A proline in a loop, with a phenylalanine two residues along, gives this site on the PylC N-terminal domain-containing protein of Pedobacter sp. its character. Facing it is a helical minibinder of 79 residues.

Target sequence: MKILITGGTSATALKLLKTFSAHQVILADYGEVPSFSSAAYNLVSLGDRNDDTLAHTILNNCLDLAVDAVLPLQNYEIEALAKAEVLFNEFNIEVLLPRQEILEAYFTQGENVKADEYVIFIQGEIIFSTLENEFVALQGRGENLSGAYYFAHEKLYLITI

Starting binder sequence: SVLAQAKALYQFFVRIVELKVEEGADAVRSIVESLRGMYEETSAKLDEAIKNTPSDSEEGKEARRYSKKLSEAWEKLTS

In silico complex, binder last:
Amino acid sequence: MKILITGGTSATALKLLKTFSAHQVILADYGEVPSFSSAAYNLVSLGDRNDDTLAHTILNNCLDLAVDAVLPLQNYEIEALAKAEVLFNEFNIEVLLPRQEILEAYFTQGENVKADEYVIFIQGEIIFSTLENEFVALQGRGENLSGAYYFAHEKLYLITI
Amino acid sequence: SVLAQAKALYQFFVRIVELKVEEGADAVRSIVESLRGMYEETSAKLDEAIKNTPSDSEEGKEARRYSKKLSEAWEKLTS
């Protein structure tokens, strides 16, 4: 599985890089980005940021790079990509976010929660976790969660930057 | 431009320093080693640009500022 992570020049993306060690990772960000390729990851530019075309910009880059999934980390990308999930799925690209219908339970625009504990789901299954918590695993399966989440105050918060 | 590349690389280095502070040197070691070539190339290009730009120009001042920023960040990453 090849995964594109937006906000890819951030410390958060770099931290998450090792949690996807069994995958091919492309770190991507807008604007001028050091173009770089290694065995562990690639670093690429998404081009110019345009808030009116975020989903199409990311989709076009995903197609050009032949990725299987996208993990959007930018706070301003989340609603646009959650709304566009059906479009991405038509091209066999998984959007690693909660479904639009349940997004509000995990994400508040403009809020960036940070915590020591975190978990990553793909289609309800944990692929990495810093904690062993039966309720977190059950919530992921029960809501068929995808994405990366901080765990704090007995809640899951979507990881954003 | 070389200056734009140096600025982008500096910002990336700042984020890696943040990760090093939060997670320790082991967490960033392979990332830092993978960037040595790009640092050396960018630093050399920036030094050449400084030589070819008037010292009192805004471009020259900015190039010298980022040459210092980039080297200081690299020292933090490799120390």

Every structure and outcome here comes from computational prediction of the interface, not from measurement. Each variant is compared with the parent sequence, the best design up to that point.

If the binder carried glutamate in place of Arg15 and tyrosine in place of Leu19, would it bind more strongly? No, predicted binding stays about the same, and the parent sequence stands. Glu15 hydrogen-bonds to the backbone of target Ala11, and Tyr19 adds Ala11 to leucine's contacts with target Leu14 and Lys15. New contacts need not bring a net gain.

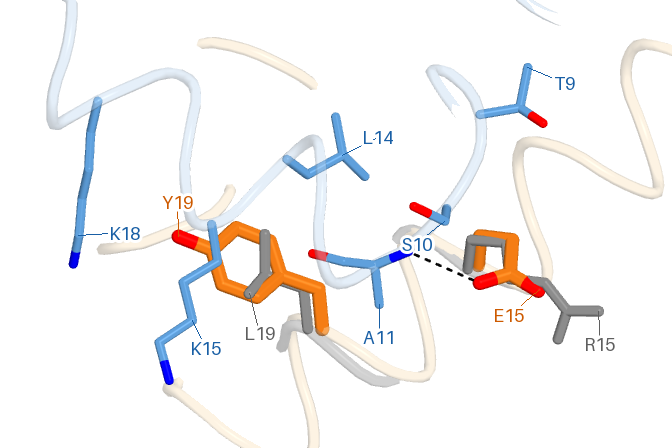
Glutamate in place of Arg15 and tyrosine in place of Leu19 near target Ala11, Leu14 and Lys15, with old side chains gray, new ones orange and target residues blue. These views use one predicted model apiece and draw its polar contacts as dashes; the discussion ignores those that don't recur across predictions.

Would glycine in place of Ala8 hurt how this binder sticks? Yes, it is predicted to hurt. Alanine's methyl group rests against target Glu32 and Pro34, which glycine hardly reaches. Glycine may also loosen the first helix.

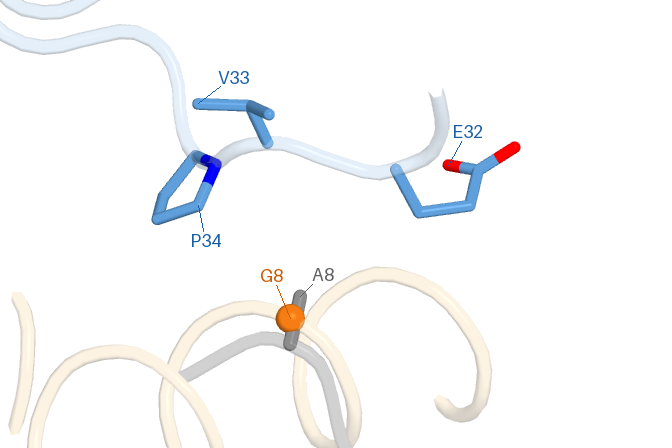
Glycine in place of Ala8, beside target Glu32, Val33 and Pro34.

Does tryptophan in place of Leu9 make the association less stable? No, the modelled association becomes more stable, and Trp9 joins the parent sequence. Leucine meets only target Pro34, while tryptophan also reaches Phe36. Its broad ring probably covers this nonpolar loop better, even though binder Met38 loses touch with Pro34.

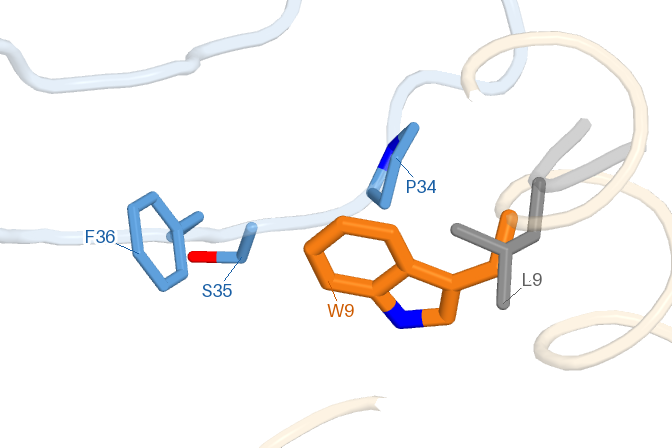
Tryptophan in place of Leu9, beside target Pro34, Ser35 and Phe36.

With tyrosine in place of Ala27 and asparagine in place of Leu35, would binding get stronger? No, it is expected to weaken. Position 27, previously out of contact, hydrogen-bonds to target Lys15 and Lys18, while Asn35 stays against target Phe36 and bonds to Tyr41. However, binder Ile31 leaves target Leu14 and Leu17, so lost nonpolar contact may outweigh the polar gains.

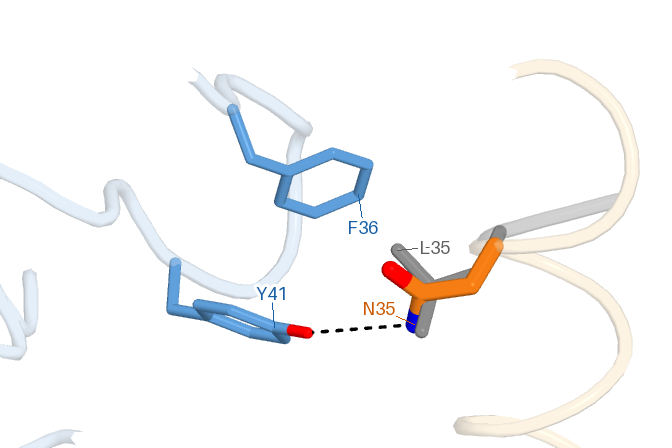
Asparagine in place of Leu35, beside target Phe36 and Tyr41.

Would glycine in place of Ala8 hurt now that Trp9 is present? Yes, predicted binding suffers badly. Alanine's contact with target Pro34 dwindles to a graze, and the neighboring tryptophan apparently cannot compensate.

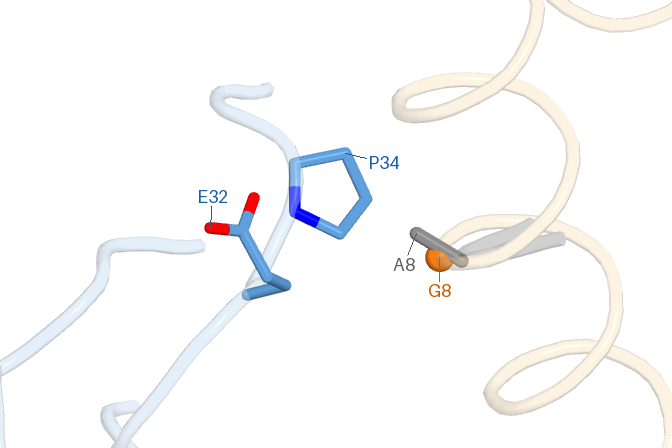
Glycine in place of Ala8, beside target Glu32 and Pro34.

Do valine in place of Phe12 and asparagine in place of Glu23 destabilize the association? Yes, it is predicted to be far less stable, and the binder cannot be reliably placed. In the parent sequence, Phe12 lies against target Thr9, Leu14 and Leu43, and Glu23 forms a salt bridge with target Lys15. Lost bulk, lost charge or both could be responsible.

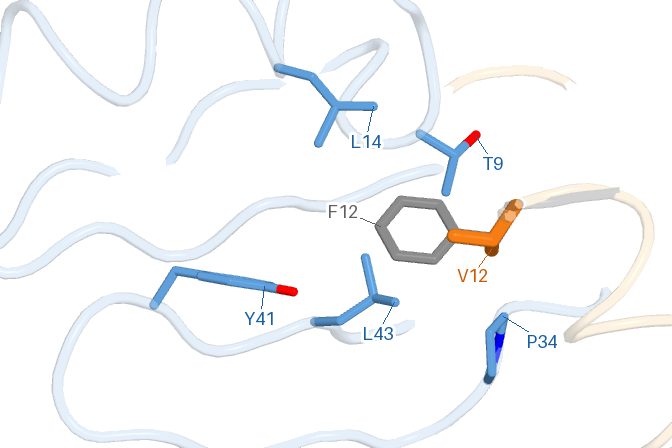
Valine in place of Phe12, overlaid on the parent's pose near target Thr9, Leu14 and Leu43.

If the binder carried asparagine in place of Glu23 and tyrosine in place of Leu35, would it hold more tightly? No, computed binding is far weaker, with no dependable arrangement of the complex. Neutral asparagine cannot keep the salt bridge to target Lys15, and tyrosine may crowd leucine's spot against target Phe36. Neither effect is isolated.

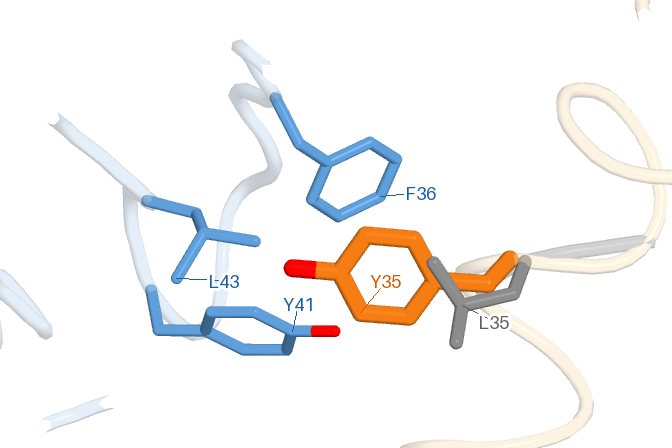
Tyrosine in place of Leu35, overlaid on the parent's pose near target Phe36, Tyr41 and Leu43.

Would tyrosine in place of Phe12 and leucine in place of Arg15 hurt binding? Yes, they are predicted to hurt greatly. Tyr12 trades target Thr9 and Leu14 for Pro34 and a hydrogen bond to Tyr41, perhaps because its hydroxyl redirects the ring. Leu15 adds target Ala11 and Leu14 to arginine's contacts, but binder Glu22 loses its salt bridge to target Lys114.

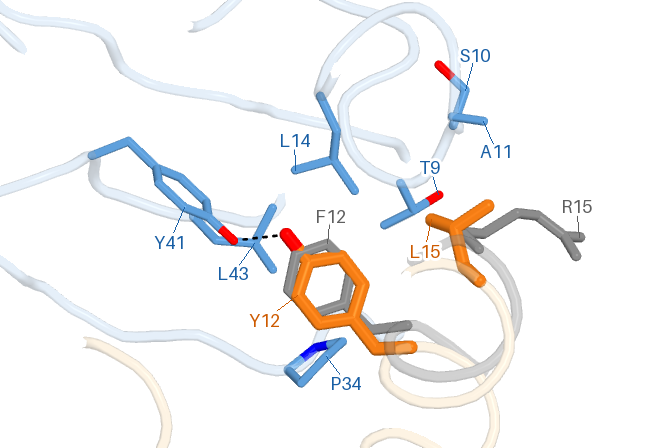
Tyrosine in place of Phe12 and leucine in place of Arg15, near target Thr9, Leu14 and Tyr41.

Do leucine in place of Phe13 and glutamine in place of Met38 make the complex less stable? No, its predicted stability rises, and both substitutions are kept. Position 13 has no lasting target contact either way, and Gln38 meets target Phe36 as methionine did. The benefit may be indirect: binder Ala4 now touches target Glu32, and binder Gln5 hydrogen-bonds to Glu32 and the backbone of Val33.

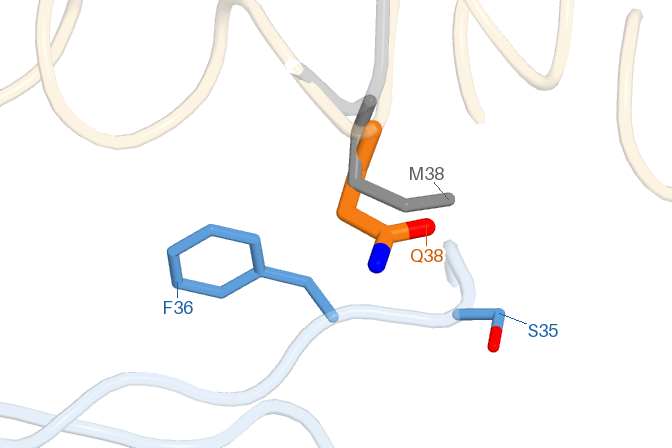
Glutamine in place of Met38, beside target Ser35 and Phe36.

If this new parent sequence carried glycine in place of Ala8, would binding strengthen? No, it is expected to weaken sharply. Alanine's fit against target Glu32, Val33 and Pro34 all but disappears, along with those hydrogen bonds from binder Gln5. One methyl group seems to support the neighboring contacts too.

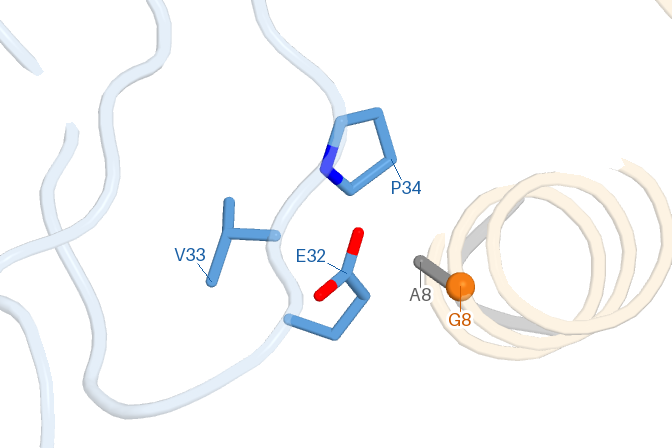
Glycine in place of Ala8, near target Glu32, Val33 and Pro34.

Would asparagine in place of Ala8 hurt the binder's grip? Yes, the predicted loss is large. Asn8 hydrogen-bonds to the backbone of target Glu32 but gives up Val33, while binder Ala4 loses its contact and Gln5 its bonds to those residues. The larger side chain probably pushes the helix away from the loop.

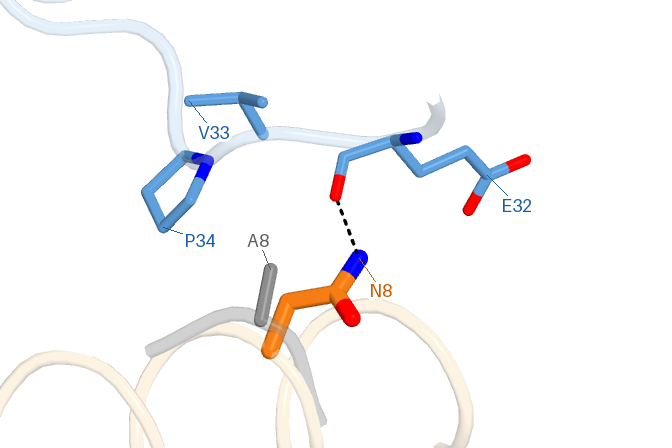
Asparagine in place of Ala8, beside target Glu32, Val33 and Pro34.

Do leucine in place of Trp9 and glutamate in place of Lys69 make the association less stable? Yes, far less stable in the prediction. Leu9 still meets target Pro34, but binder Gln5 loses its hold on the loop. Position 69, on the third helix, makes no sustained target contact, so the earlier gain from tryptophan makes its removal the likelier cause.

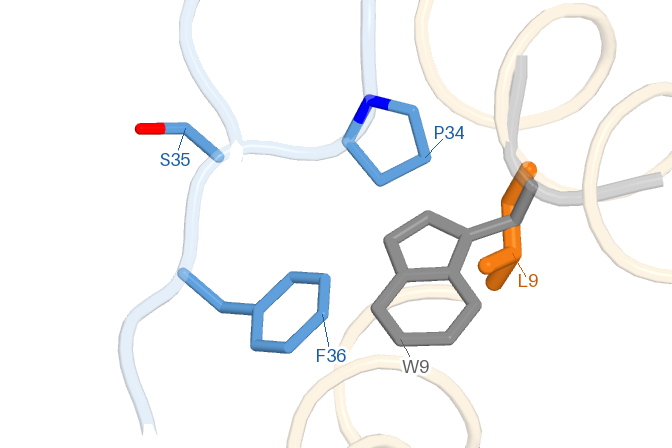
Leucine in place of Trp9, beside target Pro34, Ser35 and Phe36.

If the binder carried leucine in place of Phe12 and asparagine in place of Arg15, would binding get stronger? Yes, it is predicted to strengthen, and both enter the parent sequence. Leu12 keeps target Thr9, Leu14 and Pro34 while releasing Leu43. Where arginine touched only target Ser10, Asn15 also hydrogen-bonds to the backbone of Thr9. Compact side chains may fit better here, though neither earns the credit alone.

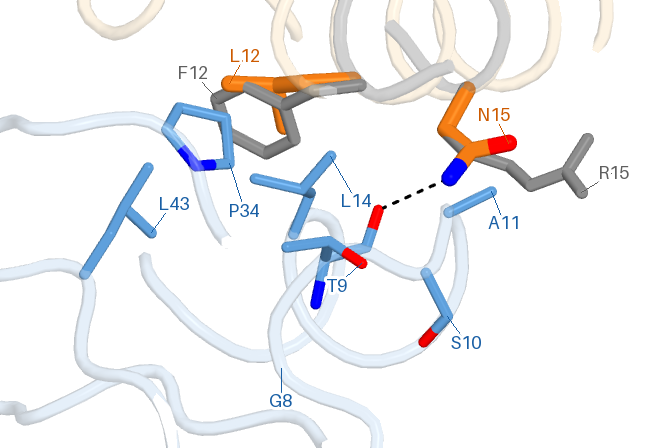
Leucine in place of Phe12 and asparagine in place of Arg15, near target Thr9, Ser10 and Leu14.

Would methionine in place of Ala8 and phenylalanine in place of Leu12 hurt? Yes, modelled binding falls steeply. Met8 touches the same residues as alanine, and Phe12 exchanges target Pro34 for Leu43. Binder Ala4 and Gln5 again lose their links to target Glu32, which suggests crowding at position 8.

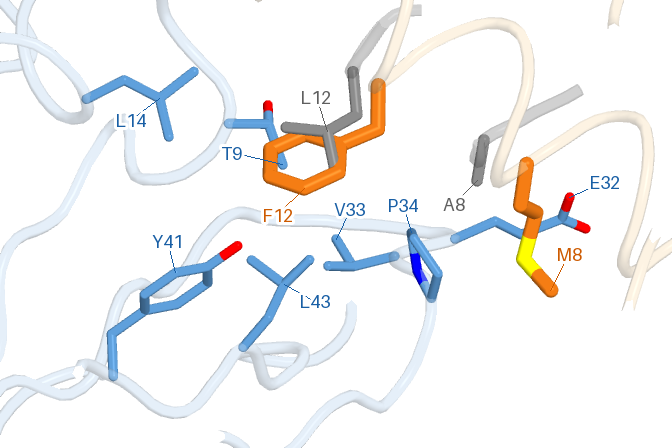
Methionine in place of Ala8 and phenylalanine in place of Leu12, near target Glu32, Pro34 and Leu43.

Do isoleucine in place of Ala8 and lysine in place of Asn15 destabilize the complex? Yes, its computed stability drops. Ile8 retains alanine's partners, but binder Ala4 and Gln5 part from target Glu32, as with methionine. The new lysine only brushes the target and lacks asparagine's bond to Thr9, so both substitutions may contribute.

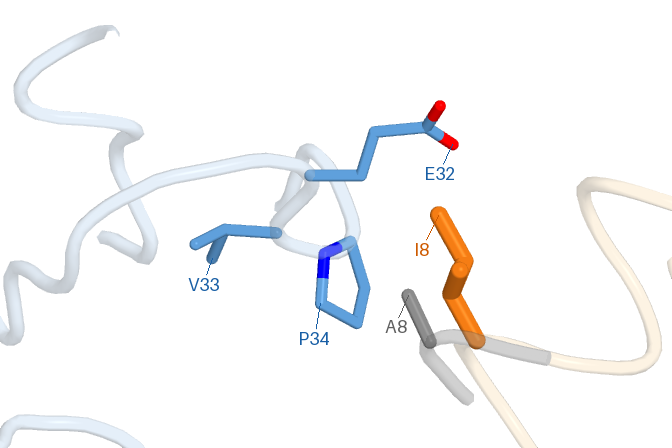
Isoleucine in place of Ala8, beside target Glu32, Val33 and Pro34.

With tyrosine in place of Ala4 and alanine in place of Leu19, would the binder hold more strongly? No, predicted binding is much weaker, and its position is too uncertain to read contacts from. Tyrosine might not fit where Ala4 meets target Glu32, and alanine probably cannot span target Leu14 and Lys15 as leucine does.

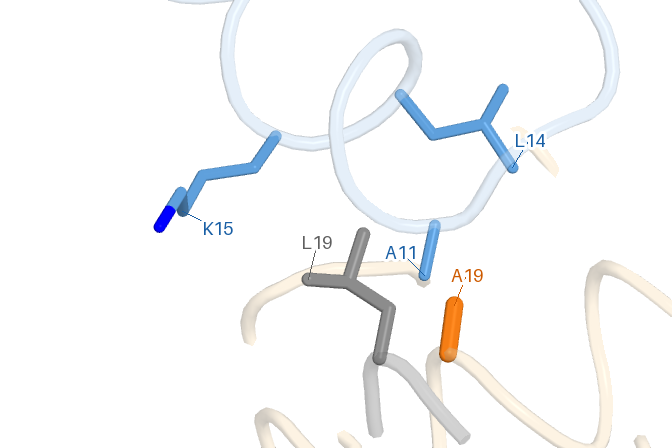
Alanine in place of Leu19, near target Ala11, Leu14 and Lys15.

Would tryptophan in place of both Glu22 and Ser34 hurt how the binder sticks? Yes, it is predicted to hurt severely. Trp22 spreads over target Ala11, Thr12, Lys15 and Lys114, and Trp34 over target Phe36, Ser38 and Tyr41. That coverage apparently cannot repay the loss of glutamate's salt bridge to Lys114 and serine's hydrogen bond to Tyr41.

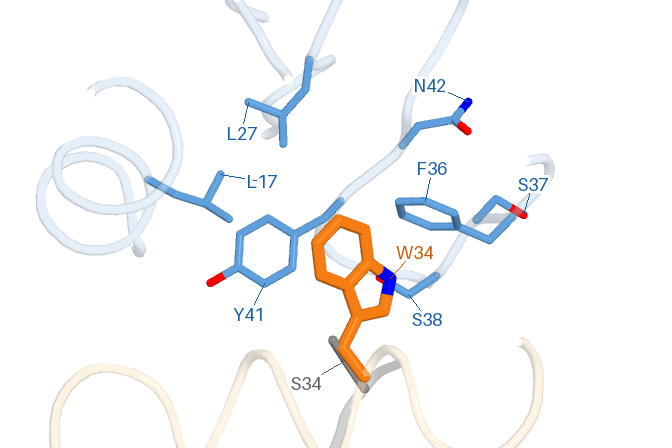
Tryptophan in place of Ser34, near target Phe36, Ser38 and Tyr41.

Does alanine in place of Leu19, on its own, make the association less stable? Yes, the modelled association is far less stable. Leucine's contacts with target Leu14 and Lys15 give way to a faint touch on Ala11, and distant binder Gln5 loses its hold on the target loop. Leu19 may help seat the whole helix.

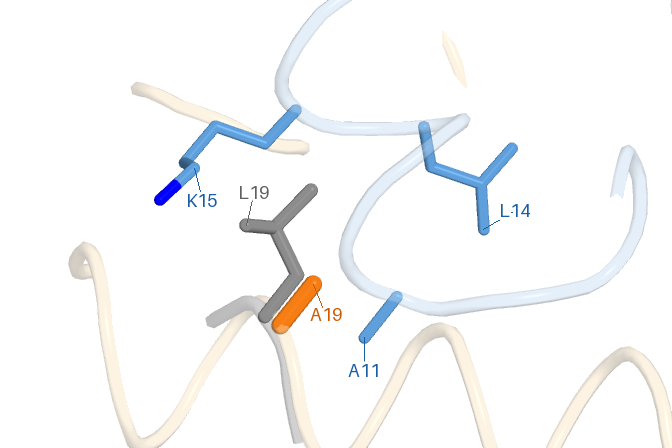
Alanine in place of Leu19, beside target Ala11, Leu14 and Lys15.

The best design overall carries Trp9, Leu12, Leu13, Asn15 and Gln38. Its interface is confidently modelled, and it is predicted to bind far better than the starting design.

Final binder sequence: SVLAQAKAWYQLLVNIVELKVEEGADAVRSIVESLRGQYEETSAKLDEAIKNTPSDSEEGKEARRYSKKLSEAWEKLTS

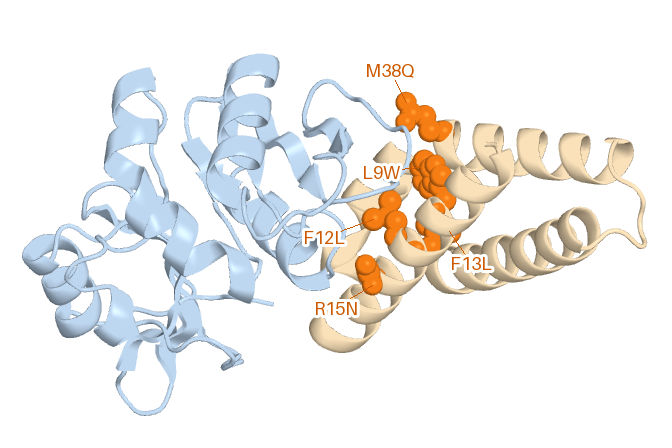
The whole final complex, with the target pale blue, the binder pale orange and side chains that differ from the start as orange spheres.

Against the target loop around Pro34, the predictions favor a binder with alanine at 8, a broad aromatic ring at 9 and a hydrogen-bonding glutamine at 5. Toward target Thr9 and Leu14, they favor leucine at 12 paired with asparagine at 15, and a sizeable nonpolar side chain at 19. Leucine at 13 and glutamine at 38 help as a pair. The favored binder also keeps Glu22 and Glu23 opposite target Lys114 and Lys15, Ser34 bonded to target Tyr41, and Leu35 against target Phe36, although these are only ever changed alongside another substitution. The predictions discourage shrinking or enlarging Ala8, trimming Leu19, and trading salt bridges for neutral or merely bulky side chains.